Biochemist: The target is a MarR family DNA-binding transcriptional regulator from an unclassified Curtobacterium: MAEDGERVPGGVLLLASVNRLRVAETMLQNRARGRMGLKANDFQTVQFLAAREAADAPARAADLAETLGVSSAAATMTIDRLVGRGFAVREPDPDDRRSRIVRLTTAGQHSLTGAYEDLPAAVQELLDAVPAEEAERIAALATAVQEVVDRTATNSSTPTE

The starting design is a 63-residue minibinder: SEIEEFYKSLTDEEKREKIKSFINLIVLIALFFPKNKKKVKKIIKELFKQIEIIEKILRERKQ

Co-folded model of the target and the binder:
Amino acid sequence: MAEDGERVPGGVLLLASVNRLRVAETMLQNRARGRMGLKANDFQTVQFLAAREAADAPARAADLAETLGVSSAAATMTIDRLVGRGFAVREPDPDDRRSRIVRLTTAGQHSLTGAYEDLPAAVQELLDAVPAEEAERIAALATAVQEVVDRTATNSSTPTE
Amino acid sequence: SEIEEFYKSLTDEEKREKIKSFINLIVLIALFFPKNKKKVKKIIKELFKQIEIIEKILRERKQ
């Protein structure tokens, strides 16, 4: 009390913590890429294929080219490298005979999961220990901040000289 | 929509970084919740839809 100056508002602590989490996520992804021994584009392609499988949205080479902003030839070369490493496989596209879908192999999925080591299990254990009431309160706070931001943006069309 | 206007205001580089961020988030959610419960799957599909919105904007700008 006597040695403490004015406390930092809780909202400032929250915003600073969100930024620290965003930095930590970037470091995590860089480390995972390094563990797989992949260049950035190849690692991003593995993640892209994993994300599409999780979303039940099969990918084609054209989808990869569009998402990564690369030529069709570059996308094909990337897919060829991943196929050669046993991380990806091409399968017939039932909706377009002239193209194939690309999927991660079981080995590719395991290599991606392993690139994160035991972090998924550690985070799952942490999250399982959080009481549901606490998690809901945190989510509600984040939603409330989002709603204030959205409401303020809507009102920003009002002149404020 | 307001979110679509935000995406349109970004440079092409910023749009692609946003797509990368959504991909990273989807991958992490899938890793953290491997049983793929119905509610988790819905969130994943909603995040993936954001990628599609940004891609559509990028596509339309090249026309």

Where do they meet?

Structural biologist: The binder's second and third helices cover a mostly helical site, including target Gln47, Ala51, Arg52, Ala55, Glu66, Thr67 and a largely nonpolar stretch from Tyr116 to Leu127. All structures and outcomes here are computed predictions, not measurements.

Biochemist: The first trial changes the binder's arginine 16 to alanine and glutamate 55 to aspartate. What happens?

Structural biologist: Computed binding goes down sharply. Binder Arg16 hydrogen-bonds to the target's Glu66 backbone and lies against Gly69, whereas alanine holds no steady contact. The shorter aspartate still touches target Thr67 but loses the hydrogen bond to it.

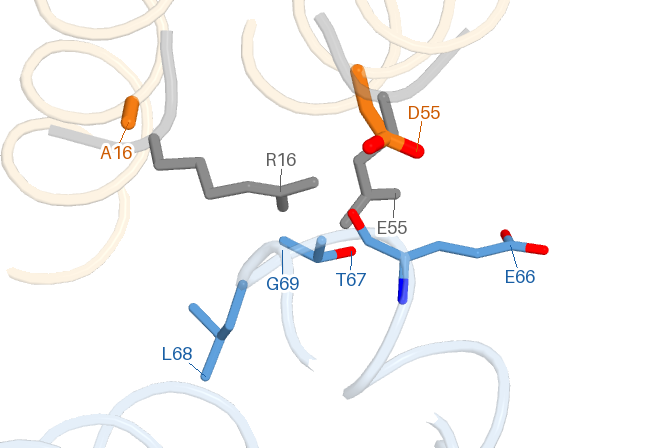
Arginine 16 to alanine and glutamate 55 to aspartate near target Glu66, Thr67 and Gly69, with old side chains gray, new ones orange and target residues blue. Throughout, dashed lines are the polar contacts of just the one model drawn; a bond that most other predictions lack is treated as absent in the text.

Biochemist: What about isoleucine 26 to leucine with phenylalanine 48 to tyrosine?

Structural biologist: That is far inferior by the score. Originally, binder Ile26 rests on target Ala51, and binder Phe48 on target Arg52, Ala55 and Ala57. The variant cannot be placed reliably, so contacts offer no explanation.

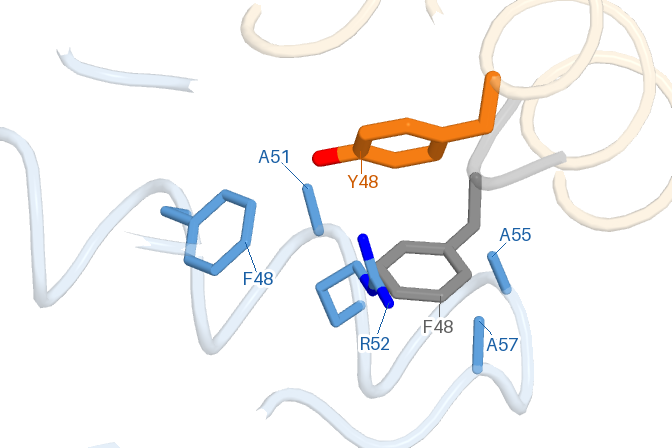
Phenylalanine 48 to tyrosine, with target Arg52, Ala55 and Ala57.

Biochemist: Leucine 28 to phenylalanine and leucine 31 to histidine?

Structural biologist: The pair is predicted to be harmful. Binder Phe28 keeps target Glu25 but loses Tyr116, while binder His31 keeps target Thr113 and Tyr116 and trades Pro120 for Leu112. Flexible aliphatic chains may fit here better than rigid rings.

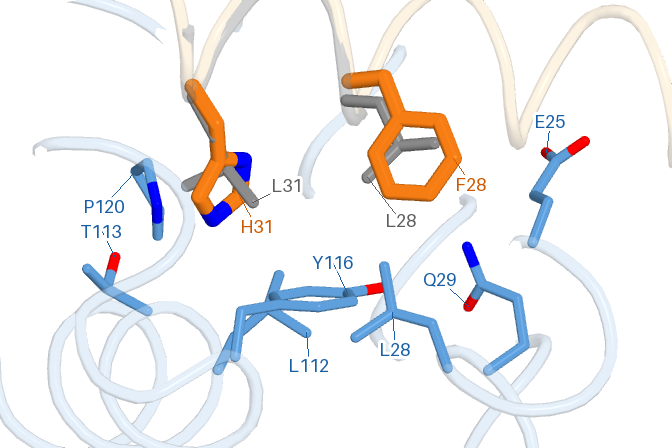
Leucine 28 to phenylalanine and leucine 31 to histidine, with target Glu25, Thr113, Tyr116 and Pro120.

Biochemist: Isoleucine 26 to arginine and phenylalanine 32 to histidine?

Structural biologist: Computed binding drops steeply, and the binder's position becomes uncertain. The original side chains cover target Ala51, Pro120 and Val123. Putting charged or polar groups on those nonpolar surfaces is plausibly costly, but either replacement could be responsible.

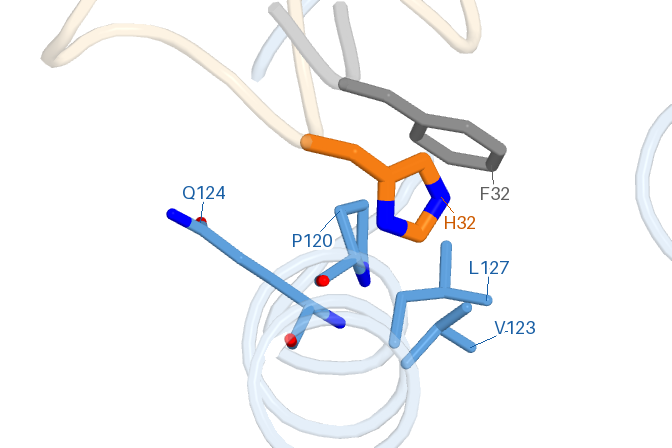
Phenylalanine 32 to histidine, with target Pro120 and Val123.

Biochemist: Isoleucine 23 to threonine and phenylalanine 32 to isoleucine?

Structural biologist: Computed binding goes up, making this the best design so far. Binder Thr23 keeps target Gln47 and exchanges Phe48 for Ala51. Binder Ile32 retains target Pro120 and Val123 and adds Gln124, so that patch seems not to need a ring. Binder Glu55 also gains a salt bridge with target Arg52. The credit cannot be divided.

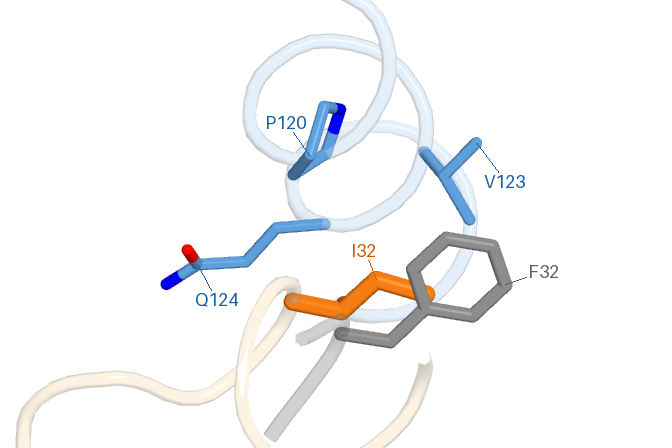
Phenylalanine 32 to isoleucine, with target Pro120, Val123 and Gln124.

Biochemist: Building on that, phenylalanine 6 to tyrosine and phenylalanine 33 to serine?

Structural biologist: They are predicted to be harmless, without benefit, so neither is kept. Binder Tyr6 adds a hydrogen bond to target Asp150 and reaches Thr154, while binder Ser33 gives up target Leu127. Gain and loss may cancel.

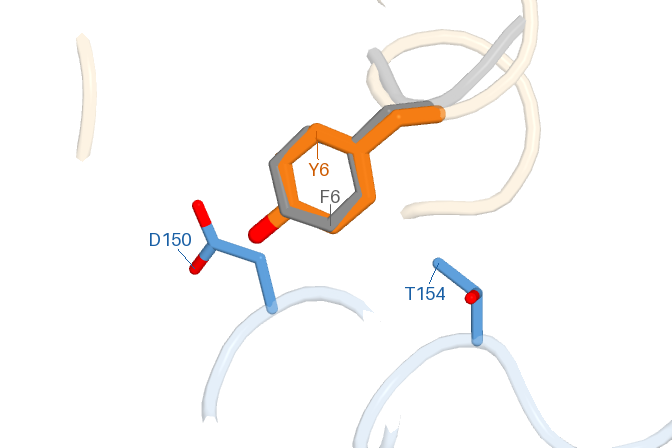
Phenylalanine 6 to tyrosine, with target Asp150 and Thr154.

Biochemist: Isoleucine 32 to proline and leucine 58 to glutamate?

Structural biologist: This one is inferior by the score. Proline touches the same target residues as isoleucine, though it may strain the helix. Binder Leu58 leans on target Glu66, whereas glutamate only grazes it and brings a like charge. Binder Arg16 also loses its backbone hydrogen bond.

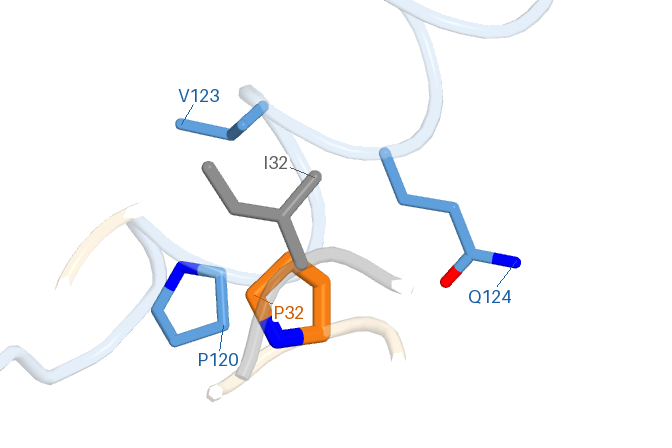
Isoleucine 32 to proline, with target Pro120, Val123 and Gln124.

Biochemist: Arginine 16 to asparagine and glutamate 55 to aspartate?

Structural biologist: Computed binding is about level, and neither is kept. Binder Asn16 gives up arginine's hydrogen bond and salt bridge to target Glu66. Binder Asp55 loses the bridge to target Arg52 but still hydrogen-bonds to Thr67. Those lost bonds appear dispensable here. Alanine may explain the first trial's drop, although the surrounding design differs.

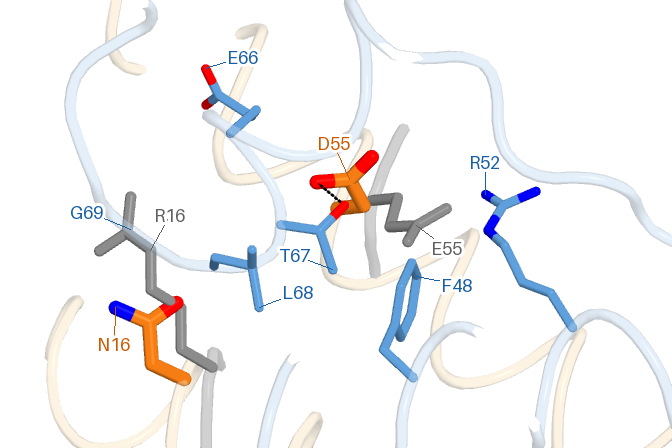
Arginine 16 to asparagine and glutamate 55 to aspartate, with target Arg52, Glu66 and Thr67.

Biochemist: Phenylalanine 48 to tyrosine and lysine 62 to asparagine?

Structural biologist: These are predicted to be harmless, but no better, and are set aside. Binder Tyr48 keeps the ring's contacts and adds a hydrogen bond to target Arg52. Binder position 62 just brushes target Glu66 either way. This makes leucine 26 the likelier cause of the second trial's drop.

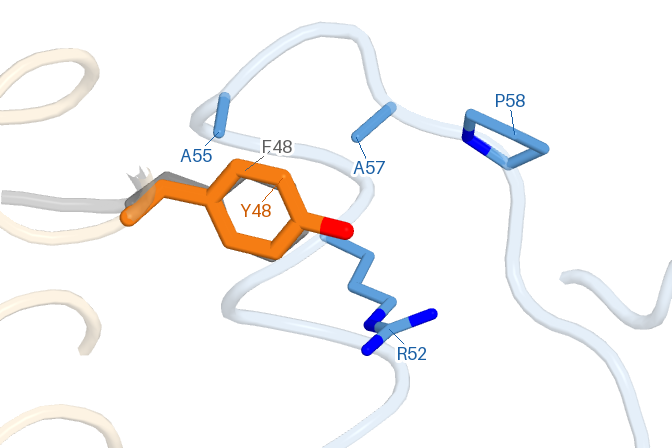
Phenylalanine 48 to tyrosine, with target Arg52, Ala55 and Ala57.

Biochemist: Leucine 28 to methionine and phenylalanine 48 to asparagine?

Structural biologist: The result is superior by the score and becomes the best design so far. Binder Met28 lies on target Tyr116, as leucine does. Binder Asn48 keeps only target Ala55 of the ring's partners, while binder Glu52 gains a salt bridge to target Arg52. The smaller side chain may make room for that pairing, though methionine could also contribute.

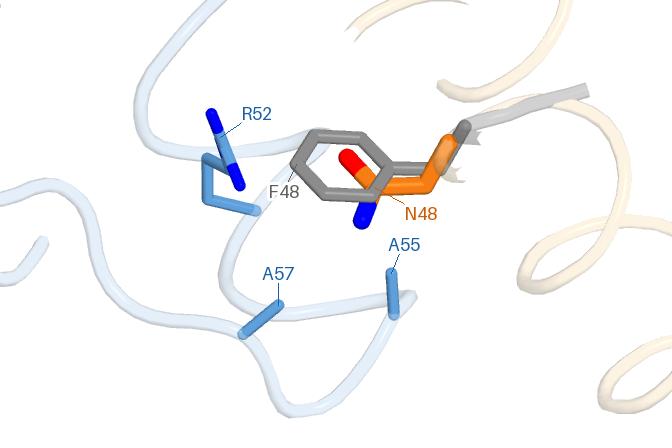
Phenylalanine 48 to asparagine, with target Arg52, Ala55 and Ala57.

Biochemist: From there, lysine 18 to glutamate and lysine 45 to tyrosine?

Structural biologist: The prediction is that they are very harmful. Binder Lys18 skims target Asp150, and binder Lys45 rests on target Ala55; neither replacement holds a contact. Binder Lys41 also loses its hydrogen bond to the target's Ala54 backbone and its salt bridge with Asp56. Removing positive charge near those aspartates probably hurts.

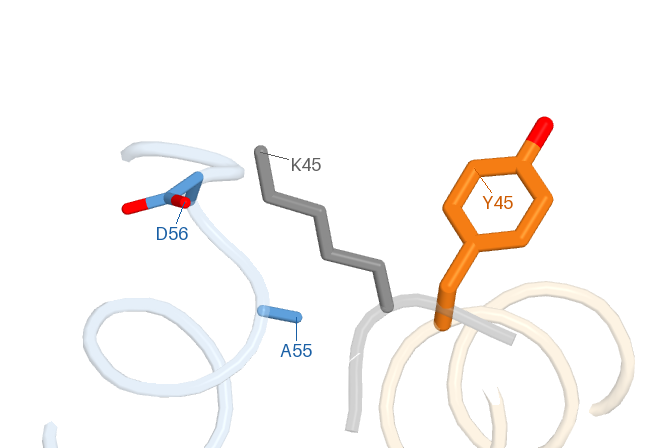
Lysine 45 to tyrosine, with target Ala55 and Asp56.

Biochemist: Leucine 10 to phenylalanine and isoleucine 26 to valine?

Structural biologist: Computed binding goes down. Binder Phe10 gains only a faint touch on target Asp150, and binder Val26 still meets target Ala51. The salt bridges from binder Arg16 and Glu52 disappear, but the local contacts don't explain why.

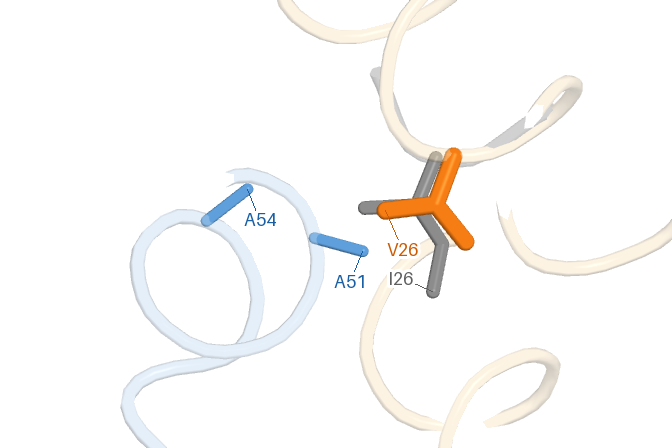
Isoleucine 26 to valine, with target Ala51 and Ala54.

Biochemist: Leucine 31 to threonine and proline 34 to tyrosine?

Structural biologist: By the score, that is greatly inferior. Binder Leu31 nestles against target Thr113, Tyr116 and Pro120, whereas threonine scarcely reaches Thr113 and Tyr116. Binder Tyr34 loses proline's light touch on target Gln124. Lost nonpolar packing is a likely cause, though removing proline may also reshape the loop.

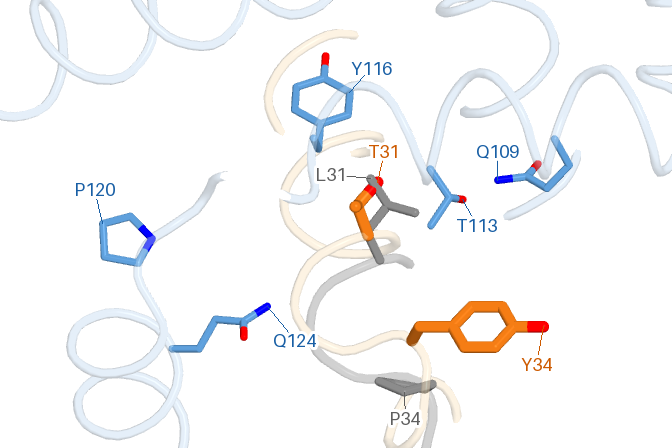
Leucine 31 to threonine and proline 34 to tyrosine, with target Thr113, Tyr116, Pro120 and Gln124.

Biochemist: Lysine 15 to leucine and glutamate 55 to leucine?

Structural biologist: They are predicted to be helpful, and both enter the best design so far. Binder position 15 has no steady target contact either way. Binder Leu55 trades glutamate's bonds to target Arg52 and Thr67 for packing against Asp63. Removing an acid beside target Asp63 and Glu66 while keeping bulk may help, but an indirect effect of leucine 15 remains possible.

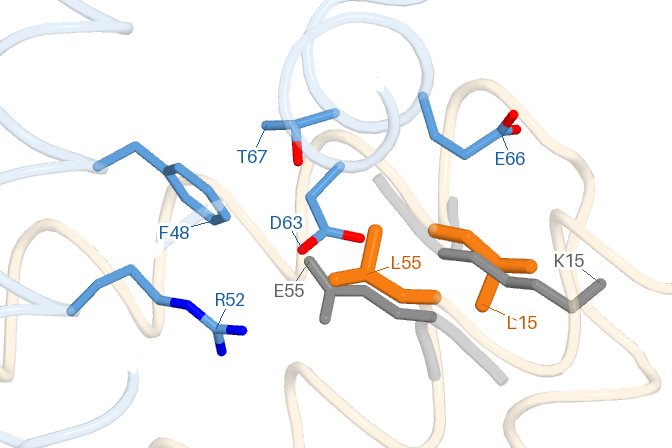
Lysine 15 to leucine and glutamate 55 to leucine, with target Arg52, Asp63, Glu66 and Thr67.

Biochemist: On that design, serine 9 to threonine and asparagine 48 to glutamine?

Structural biologist: Computed binding hardly moves, so neither is kept. Binder position 9 stays off the target. Binder Gln48 keeps target Ala55 but lacks the hydrogen bond to Arg52 that asparagine makes in this design, suggesting that bond matters little.

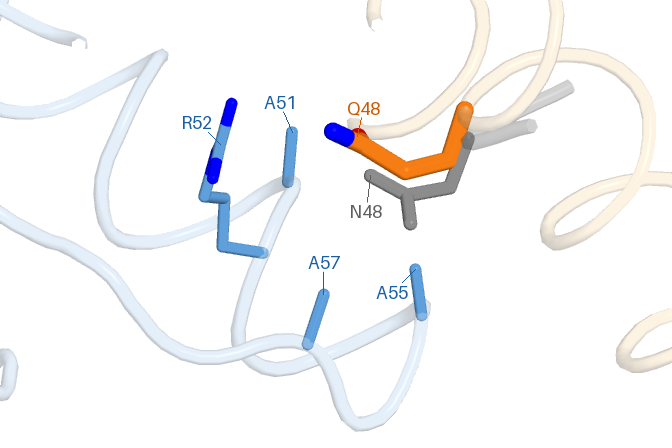
Asparagine 48 to glutamine, with target Arg52 and Ala55.

Biochemist: Leucine 55 to glycine and leucine 58 to glutamine?

Structural biologist: These are predicted to be harmful. The leucines lie against target Asp63 and Glu66, while their replacements only graze Glu66. Binder Arg16 and Asn48 lose their hydrogen bonds too. Reduced packing could be responsible, and glycine may loosen the helix.

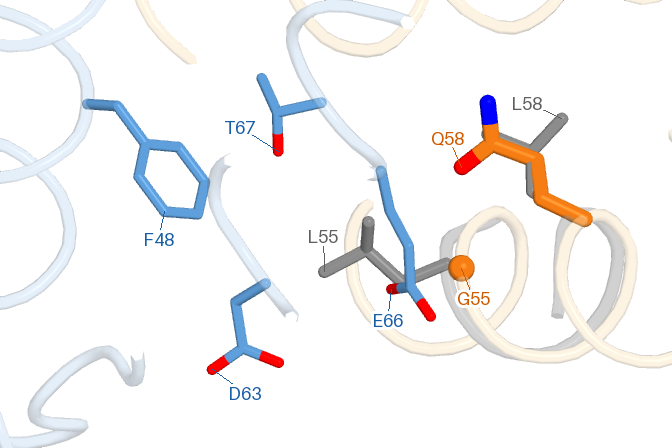
Leucine 55 to glycine and leucine 58 to glutamine, with target Asp63 and Glu66.

Biochemist: Which design is best overall?

Structural biologist: The one carrying Leu15, Thr23, Met28, Ile32, Asn48 and Leu55. It is far superior to the start by the score, with a confidently predicted interface: SEIEEFYKSLTDEELREKIKSFTNLIVMIALIFPKNKKKVKKIIKELNKQIEIILKILRERKQ

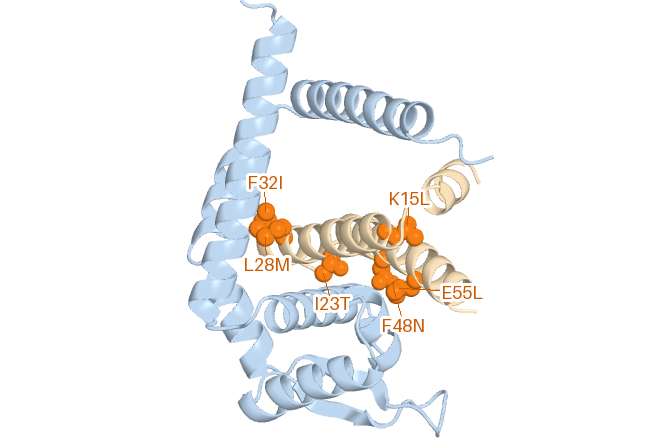
The final complex, with the target pale blue, the binder pale orange and side chains that differ from the start as orange spheres.

Biochemist: So what does this target want from a binder?

Structural biologist: With the caution that every replacement came paired, the predictions favor an aliphatic face on the second helix: binder Ile26 on target Ala51, and binder Met28, Leu31 and Ile32 along target Tyr116, Pro120 and Val123. Threonine suits binder position 23, beside target Gln47.

On the third helix, they favor binder Lys41 and Lys45 near target Ala55 and Asp56, binder Glu52 paired with target Arg52, and leucines at 55 and 58 against target Asp63 and Glu66. Binder position 48 accepts rings or amides, with asparagine in the best design, and position 16 accepts arginine or asparagine.

They argue against replacing binder Ile26, even conservatively, and against polar residues at 31 or 58, histidine or proline at 32, alanine at 16, glycine at 55, and losing the lysines at 18 and 45 together.